# Nanobody replacements against a DUF5611 family protein

The target is a DUF5611 family protein from Methanomicrobiales, possibly a single domain of it.

Target sequence: MEEFEVKRGSTKDLASRIPIELSRHFGCEPEPAGGGFAIAYGAIRRLIATPGPEGKTLRVEIETDPSVDDDAVILDTIRKRNAFLEGATGFSSKERVKRSKKKAGA

Starting nanobody, numbered sequentially along the chain: QVQLVESGGGLVQAGGSLRLSCAASGITFIFNPMGWYRQAPGKERELVAGISPGRRSTYYADSVKGRFTISRDNAKNTVYLQMNSLKPEDTAVYYCAARDVDVPEYHYWGQGTQVTVSS

Computed backbone of the complex, before any changes:
Amino acid sequence: MEEFEVKRGSTKDLASRIPIELSRHFGCEPEPAGGGFAIAYGAIRRLIATPGPEGKTLRVEIETDPSVDDDAVILDTIRKRNAFLEGATGFSSKERVKRSKKKAGA
Amino acid sequence: QVQLVESGGGLVQAGGSLRLSCAASGITFIFNPMGWYRQAPGKERELVAGISPGRRSTYYADSVKGRFTISRDNAKNTVYLQMNSLKPEDTAVYYCAARDVDVPEYHYWGQGTQVTVSS
Repeated sequence: MEEFEVKRGSTKDLASRIPIELSRHFGCEPEPAGGGFAIAYGAIRRLIATPGPEGKTLRVEIETDPSVDDDAVILDTIRKRNAFLEGATGFSSKERVKRSKKKAGA
Repeated sequence: QVQLVESGGGLVQAGGSLRLSCAASGITFIFNPMGWYRQAPGKERELVAGISPGRRSTYYADSVKGRFTISRDNAKNTVYLQMNSLKPEDTAVYYCAARDVDVPEYHYWGQGTQVTVSS
């Protein structure tokens, strides 16, 4: 399970935006799962996204298929996951890495 | 919590071989390009080898081509570096690293494993 910071200004409506952003970026109808929403797509057998306390974080659990070795399938799956994370959290992958470095003191 | 843990370093005679392993946890491993870096005393860290998520694309620094082979086992969340025909100039701390595909900088790092090649 990974936990992602949510940008200030995006925290209040996170729970309602999760299924919208999942549908928008993965192109499939998310299903309710454990206080959040789930999808399957590409190299992902199951992704479950739930809001953390007060919408300050996004919690994501991913089960993948390790037998998938087609880079085109994997790259498409990654791009959609990253687009979902940006839509839900308000941070791009670059911004998330930058913020992680500041927390580590590096 | 993300962890990259290297193993397999040590002391070896020139011409010998070592196999480095890096076990990853706390990330969705199949989604990460993986790399091996090394840093010799007094030198900057350099990328030695890289491998795509699907294992189909690899990179090698000119100084190691034909001698080193990177591989990964996505079911075991492990990346390997097979080092053959080792030379004293291969002496360095070797680091396992991971990045997101759309982020150019590596941002997950192991603690490193020492490789020492004696003449």

All structures and effects on binding reported here come from computation, not experiment.

## 1. F31V and D102S

F31V with D102S is predicted to impair binding severely. In the starting binder, CDR1 Phe31 packs against target Ile44, Ile62, Thr64, Thr77, Ile78 and Arg81, while CDR3 Asp102 hydrogen-bonds to target Asn82 and Ser93. The variant has no reliable bound pose. Valine probably fills too little of the ring's space, but either replacement could be responsible, and neither is kept.

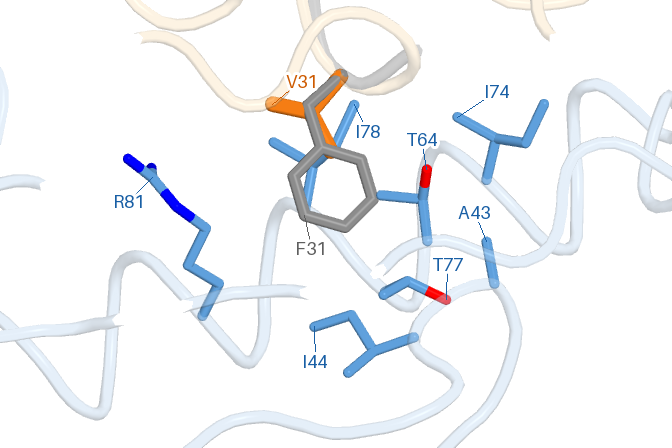
F31V near target Ile44, Thr64, Ile78 and Arg81, with the old side chain gray, the new one orange and target residues blue. In every panel, a dashed line is a polar contact in that particular model; the text counts only contacts that most of the models share.

## 2. E105D

With E105D, the binder's predicted hold is essentially unchanged. Neither acid at this CDR3 position touches the target consistently, which probably explains why shortening it matters little. The starting design stands.

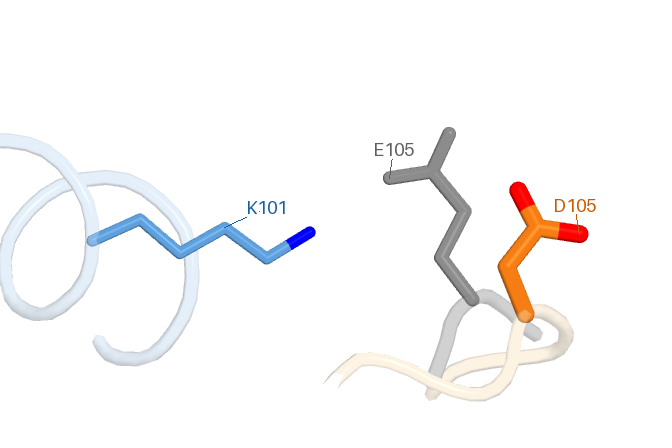
E105D with target Lys101.

## 3. I30L

For I30L, predicted binding gets better. Leucine at this CDR1 position packs against target Thr64 and Ile74, as isoleucine does. Meanwhile, binder Arg56 in CDR2 gains packing, a salt bridge and a hydrogen bond to the backbone, all with target Asp69. The differently branched side chain may let the neighboring loop settle more favorably. This becomes the best design so far.

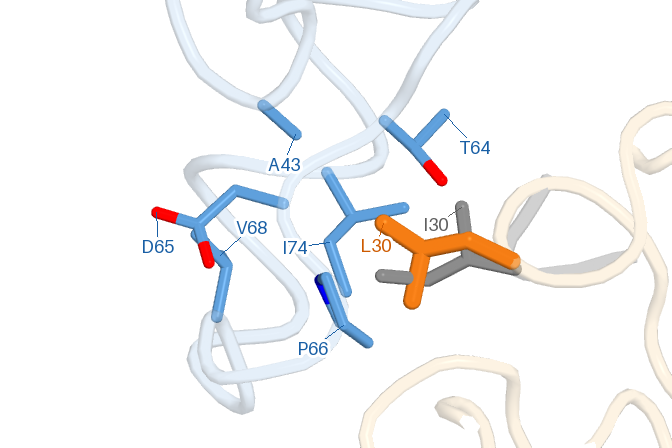
I30L among target Thr64, Pro66, Val68 and Ile74.

## 4. P33V and V101F

P33V with V101F is a probable improvement. Binder position 33 in CDR1 has no steady target contact before or after. In CDR3, Phe101 retains valine's packing on target Leu75 and Ile78 and also reaches Asp71. Binder Thr28 and Val103 lose their packing on target Ile62 and Lys94, respectively. The gain could reflect the larger ring or a backbone freed of proline, and both replacements are carried forward.

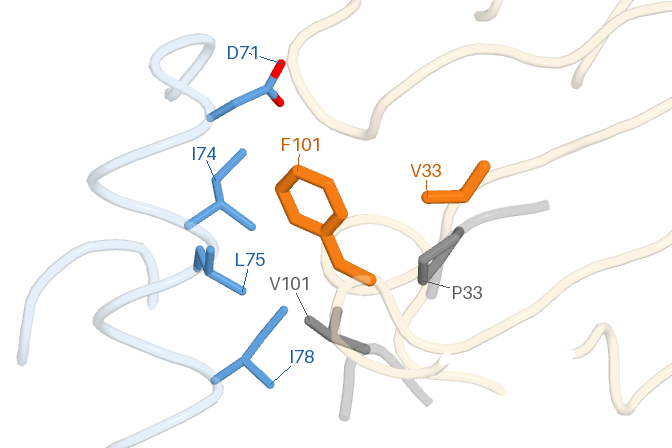
V101F and P33V with target Asp71, Leu75 and Ile78.

## 5. D102E

With D102E, the modelled hold loosens. Binder Asp102 packs on target Ile78 and hydrogen-bonds to Asn82, whereas glutamate keeps only the hydrogen bond. Although binder Asp100 gains a salt bridge to target Arg81, the longer acid seems to fit less snugly against the helix. Asp102 stays.

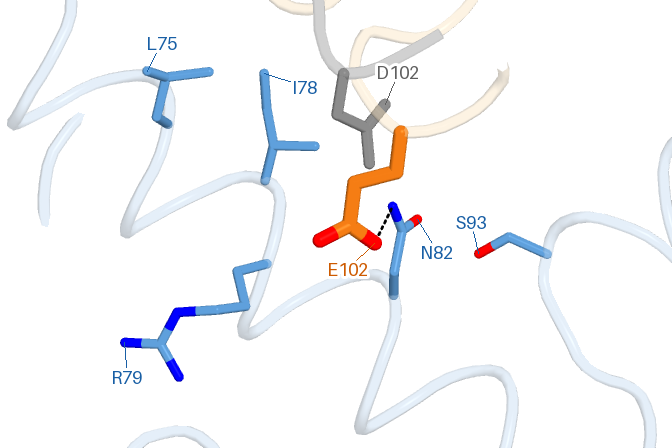
D102E near target Ile78, Asn82 and Ser93.

## 6. T28N

Under T28N, computed binding stays about where it is. Binder Thr28 in CDR1 only grazes target Ile62 and Thr64, and asparagine likewise grazes Glu2, Ile62 and Arg81. Neither small polar residue appears to contribute much, and the replacement is not adopted.

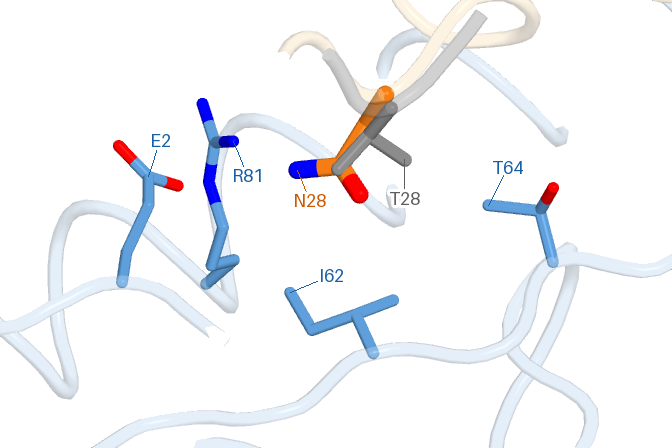
T28N with target Glu2, Ile62, Thr64 and Arg81.

## 7. R56L and S57Q

R56L with S57Q is a probable impairment. Binder Arg56 forms a salt bridge and a hydrogen bond with target Asp69 and packs on Asp70; leucine merely packs on Asp71. Gln57 loses the serine's faint contact with target Asp71. Removing a positive charge beside three aspartates is the likelier cause, though it is not isolated. Both replacements are dropped.

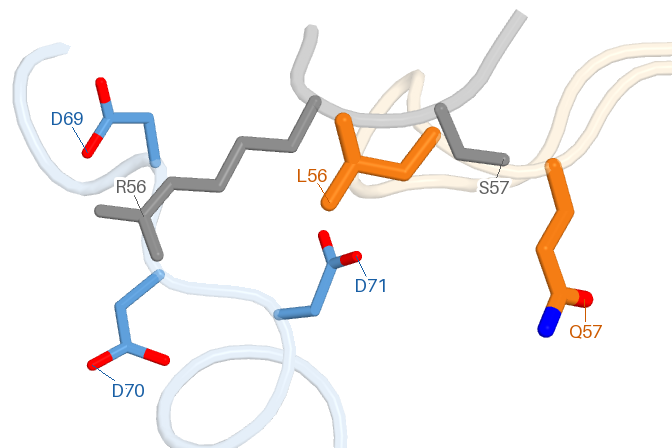
R56L and S57Q beside target Asp69, Asp70 and Asp71.

## 8. G54Y and R56N

With G54Y and R56N, the predicted hold loosens sharply. Binder Tyr54 packs on target Asp71 in place of glycine's backbone hydrogen bond, and Asn56 retains none of arginine's contacts. Binder Ser52 also loses its hydrogen bond to Asp71, while Leu30 and Pro53 leave target Ile74. The bulky ring may push CDR2 away, and new contacts from binder Thr28 and Asp100 do not compensate. The pair is discarded.

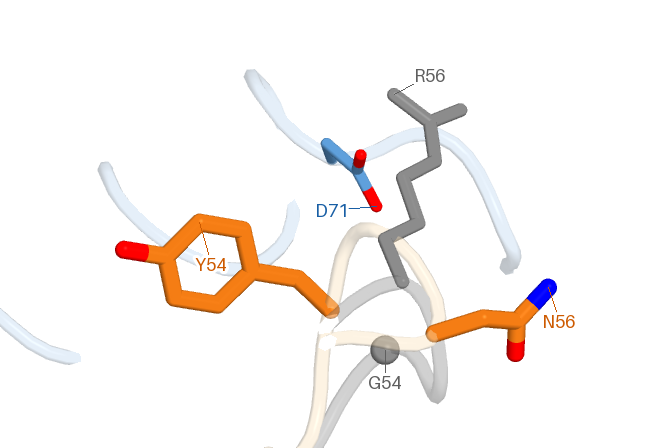
G54Y and R56N with target Asp71, the old binder superimposed on the new pose.

## 9. F31L and R56N

For F31L with R56N, predicted binding gets worse. Binder Leu31 keeps target Ile78 and Arg81 but loses Ile44, Thr64 and Thr77. Asn56 hydrogen-bonds to the backbone of target Asp69 and Asp71 but cannot form a salt bridge. Reduced nonpolar coverage and the lost charge may both count, and neither replacement is retained.

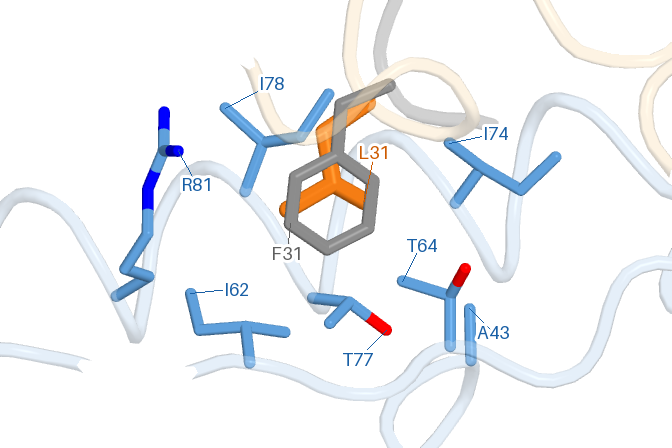
F31L among target Thr64, Thr77, Ile78 and Arg81.

## 10. S52N and R56G

S52N with R56G probably weakens binding. Binder Ser52 hydrogen-bonds to target Asp71 and Arg56 engages Asp69 and Asp70, but neither new residue makes a steady contact. Binder Arg55 takes over the salt bridge to Asp69, apparently without making up the loss. The best design so far stands.

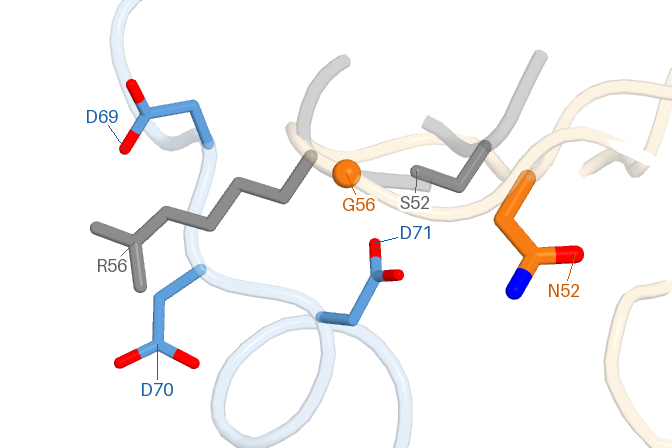
S52N and R56G near target Asp69, Asp70 and Asp71.

## 11. T28I and D100E

With T28I and D100E, the modelled hold tightens. Binder Ile28 packs on target Ile62, which threonine only brushes. In CDR3, Glu100 forms a salt bridge with target Arg81, where aspartate has no steady contact in the preceding best design. A more hydrophobic side chain and a longer acid are both plausible contributors. The pair is carried forward.

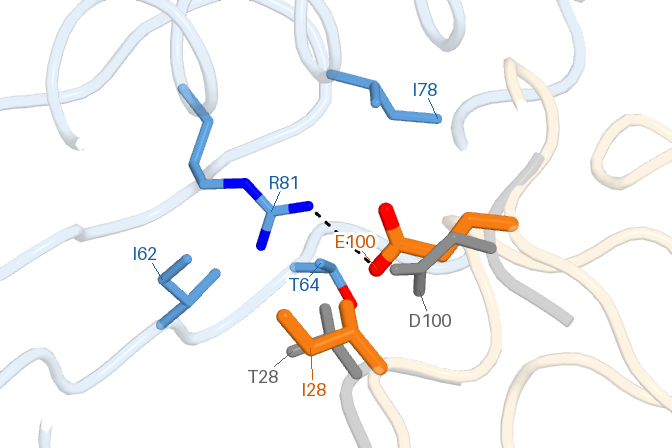
T28I and D100E with target Ile62, Thr64, Ile78 and Arg81.

## 12. G54T and R56Y

Under G54T and R56Y, computed binding gets much worse. Binder Thr54 packs on target Asp71 and Leu75 but lacks glycine's backbone hydrogen bond, and Tyr56 only skims Asp69 and Asp71. The bond from binder Ser52 to Asp71 disappears, as does Leu30's packing on target Ile74. Crowding and the lost salt bridge probably combine to unseat CDR2, and neither replacement is kept.

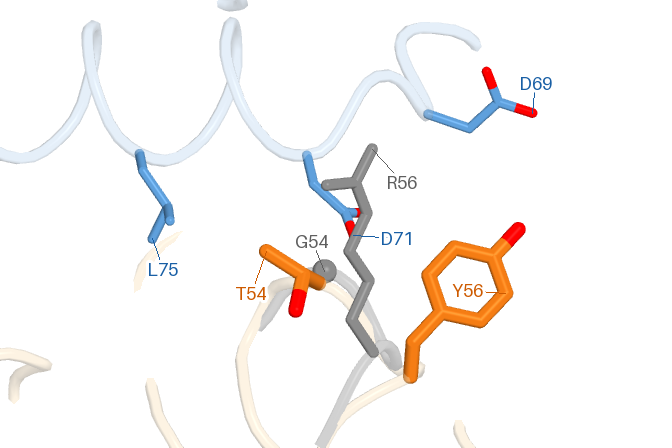
G54T and R56Y with target Asp69, Asp71 and Leu75, the old binder superimposed on the new pose.

## 13. G54M and R55Q

G54M with R55Q is a probable impairment. Binder Met54 packs on target Asp71 and Leu75, and the backbone bond to Asp71 passes to Gln55, which replaces a loosely engaged arginine. Binder Ser52 loses Asp71, while Leu30 and Pro53 lose target Ile74. Similar losses with Arg56 still present suggest that a side chain at position 54 is itself disruptive. The pair is dropped.

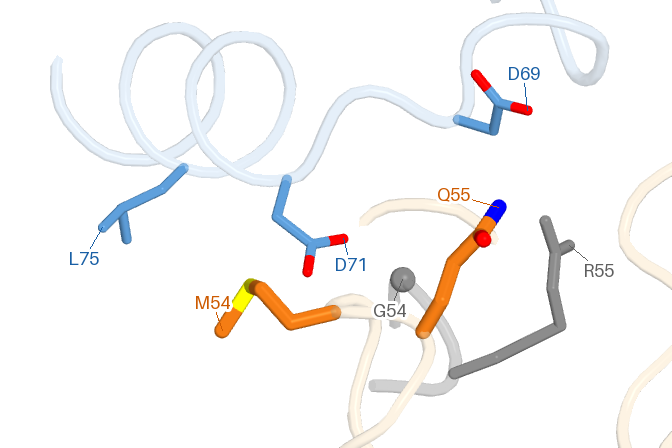
G54M and R55Q with target Asp69, Asp71 and Leu75, the old binder superimposed on the new pose.

## 14. S52P

With S52P, the predicted hold loosens. Proline has no hydroxyl to donate to target Asp71. Binder Gly54 also loses its bond to Asp71, Arg56 loses its salt bridge to target Asp69, and Pro53 shifts from target Ile74 to Ile78. Serine thus appears to help position the whole loop, although proline's rigidity may add to the disturbance. Ser52 stays.

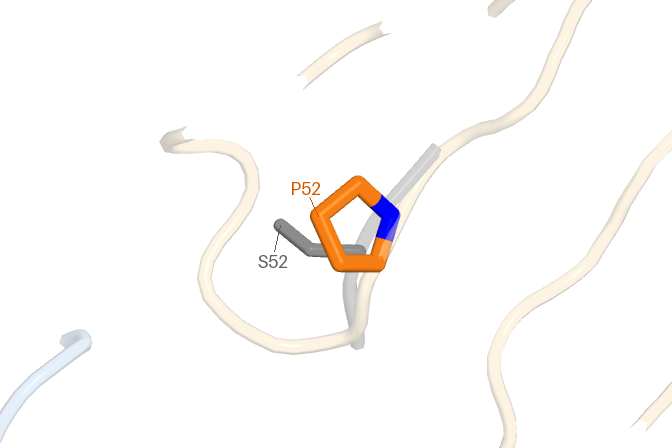
S52P with the old binder superimposed on the new pose and no target residue close enough to draw.

## 15. S52A and R56K

For S52A with R56K, modelled binding gets worse. Binder Ala52 cannot hydrogen-bond to target Asp71, Gly54 loses its bond too, and Lys56 only grazes Asp71 instead of engaging Asp69. Keeping a positive charge seems insufficient, at least without the serine hydroxyl. Neither replacement is adopted.

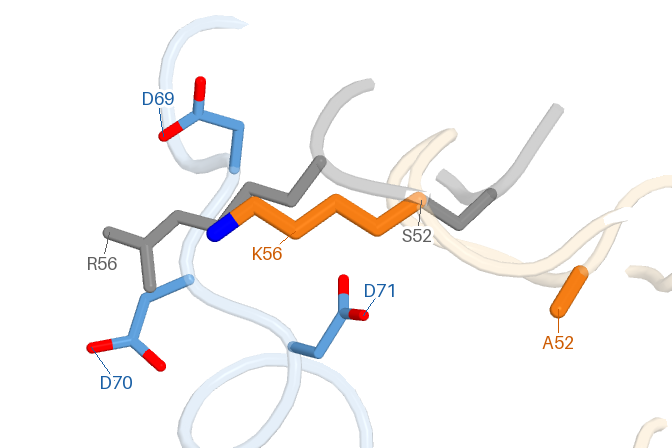
S52A and R56K beside target Asp69, Asp70 and Asp71.

## 16. F101G

F101G probably makes little difference. Binder Phe101 packs on target Asp71, Leu75 and Ile78, whereas glycine only brushes the latter two. The contacts do not explain this tolerance, which cautions against crediting the ring alone for the gain in trial 4. Phe101 is retained.

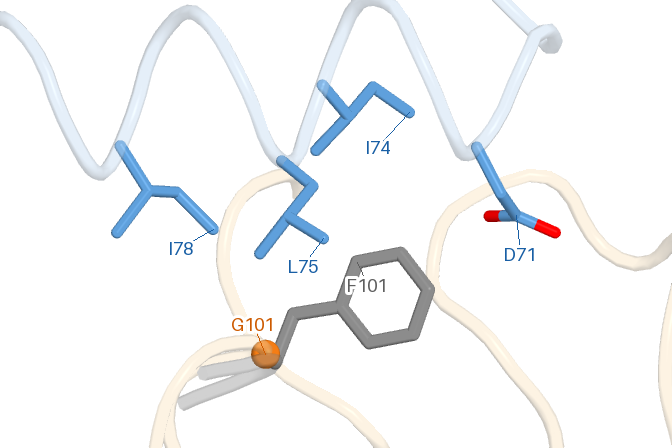
F101G near target Asp71, Leu75 and Ile78.

## 17. S52R and R56G

With S52R and R56G, the computed hold loosens. Binder Arg52 gives up serine's bond to target Asp71 and only grazes Leu75, while Gly56 loses Asp69. Binder Arg55 picks up contacts with both aspartates, but Leu30 and Pro53 leave target Ile74. Arginine at position 52 appears unable to stand in for the one at 56, and the pair is discarded.

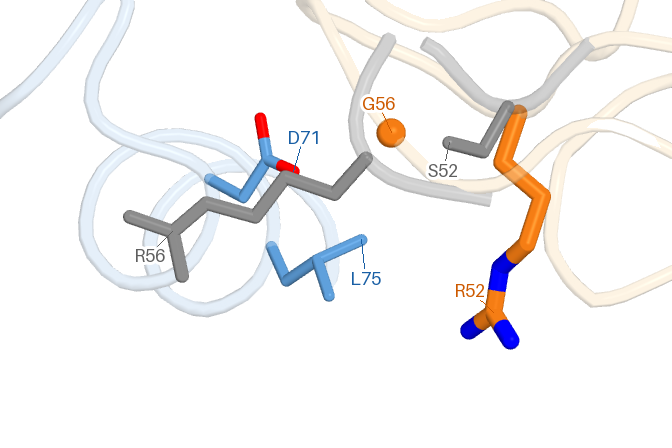
S52R and R56G with target Asp71 and Leu75, the old binder superimposed on the new pose.

## 18. L30A and F101E

Under L30A and F101E, predicted binding gets much worse. Binder Ala30 scarcely reaches target Thr64 and Ile74, which leucine packs against. Glu101 keeps target Leu75 and gains a salt bridge to Arg79 but loses Asp71 and Ile78. Since position 101 tolerates glycine, lost leucine packing or an acid near a nonpolar surface is a likelier cause than the missing ring. Neither replacement is kept.

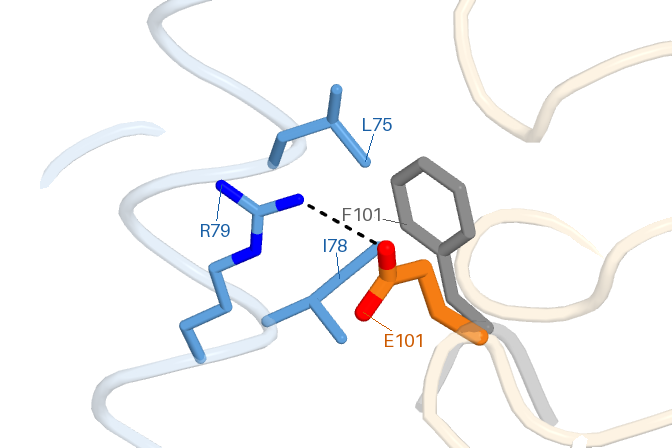
F101E with target Leu75, Ile78 and Arg79, the old binder superimposed on the new pose.

## 19. R55Y and S57N

R55Y with S57N is a probable impairment. Binder Tyr55 packs on target Asp69 and bonds through its backbone to Asp71, improving on arginine's faint contacts, while Asn57 grazes Asp71 as serine does. However, binder Ser52 and Gly54 lose their bonds to Asp71, and Pro53 moves from target Ile74 to Ile78. The new contacts seem to cost CDR2 its preferred placement, and the pair is dropped.

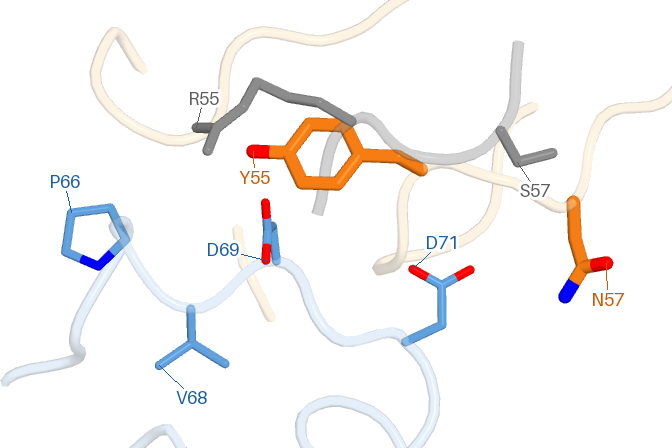
R55Y and S57N near target Pro66, Asp69 and Asp71.

## What the predictions favor

The best design overall comes from trial 11 and carries T28I, I30L, P33V, D100E and V101F. It is predicted to bind far better than the starting nanobody, with a confidently modelled interface.

Final sequence: QVQLVESGGGLVQAGGSLRLSCAASGIIFLFNVMGWYRQAPGKERELVAGISPGRRSTYYADSVKGRFTISRDNAKNTVYLQMNSLKPEDTAVYYCAAREFDVPEYHYWGQGTQVTVSS

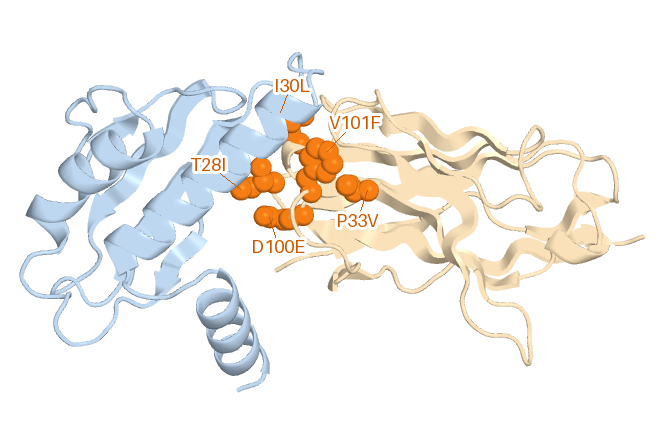
The final complex, with the target pale blue, the binder pale orange and side chains that differ from the start as orange spheres.

The predictions favor substantial hydrophobic side chains in CDR1: Ile28 on target Ile62, Leu30 on target Thr64 and Ile74, and an aromatic Phe31 spanning target Ile44, Thr64, Thr77, Ile78 and Arg81. Designs with smaller residues at 30 or 31 fare worse, though each includes a second replacement.

Against the target's acidic stretch from Asp69 to Asp71, they favor a precisely placed CDR2. Binder Ser52 offers a small hydroxyl to Asp71, Gly54 allows close backbone approach, Pro53 rests on target Ile74, and Arg56 pairs with Asp69. Every trial altering this loop lowers predicted binding, although only position 52 is tested alone.

In CDR3, they favor glutamate at 100 to reach target Arg81 and the shorter aspartate at 102 for target Asn82. Phe101 covers target Leu75 and Ile78 but appears dispensable. The changes to avoid are shrinking the CDR1 hydrophobes, adding bulk at 54, removing Ser52 or Arg56, lengthening Asp102 and, less certainly, placing an acid at 101.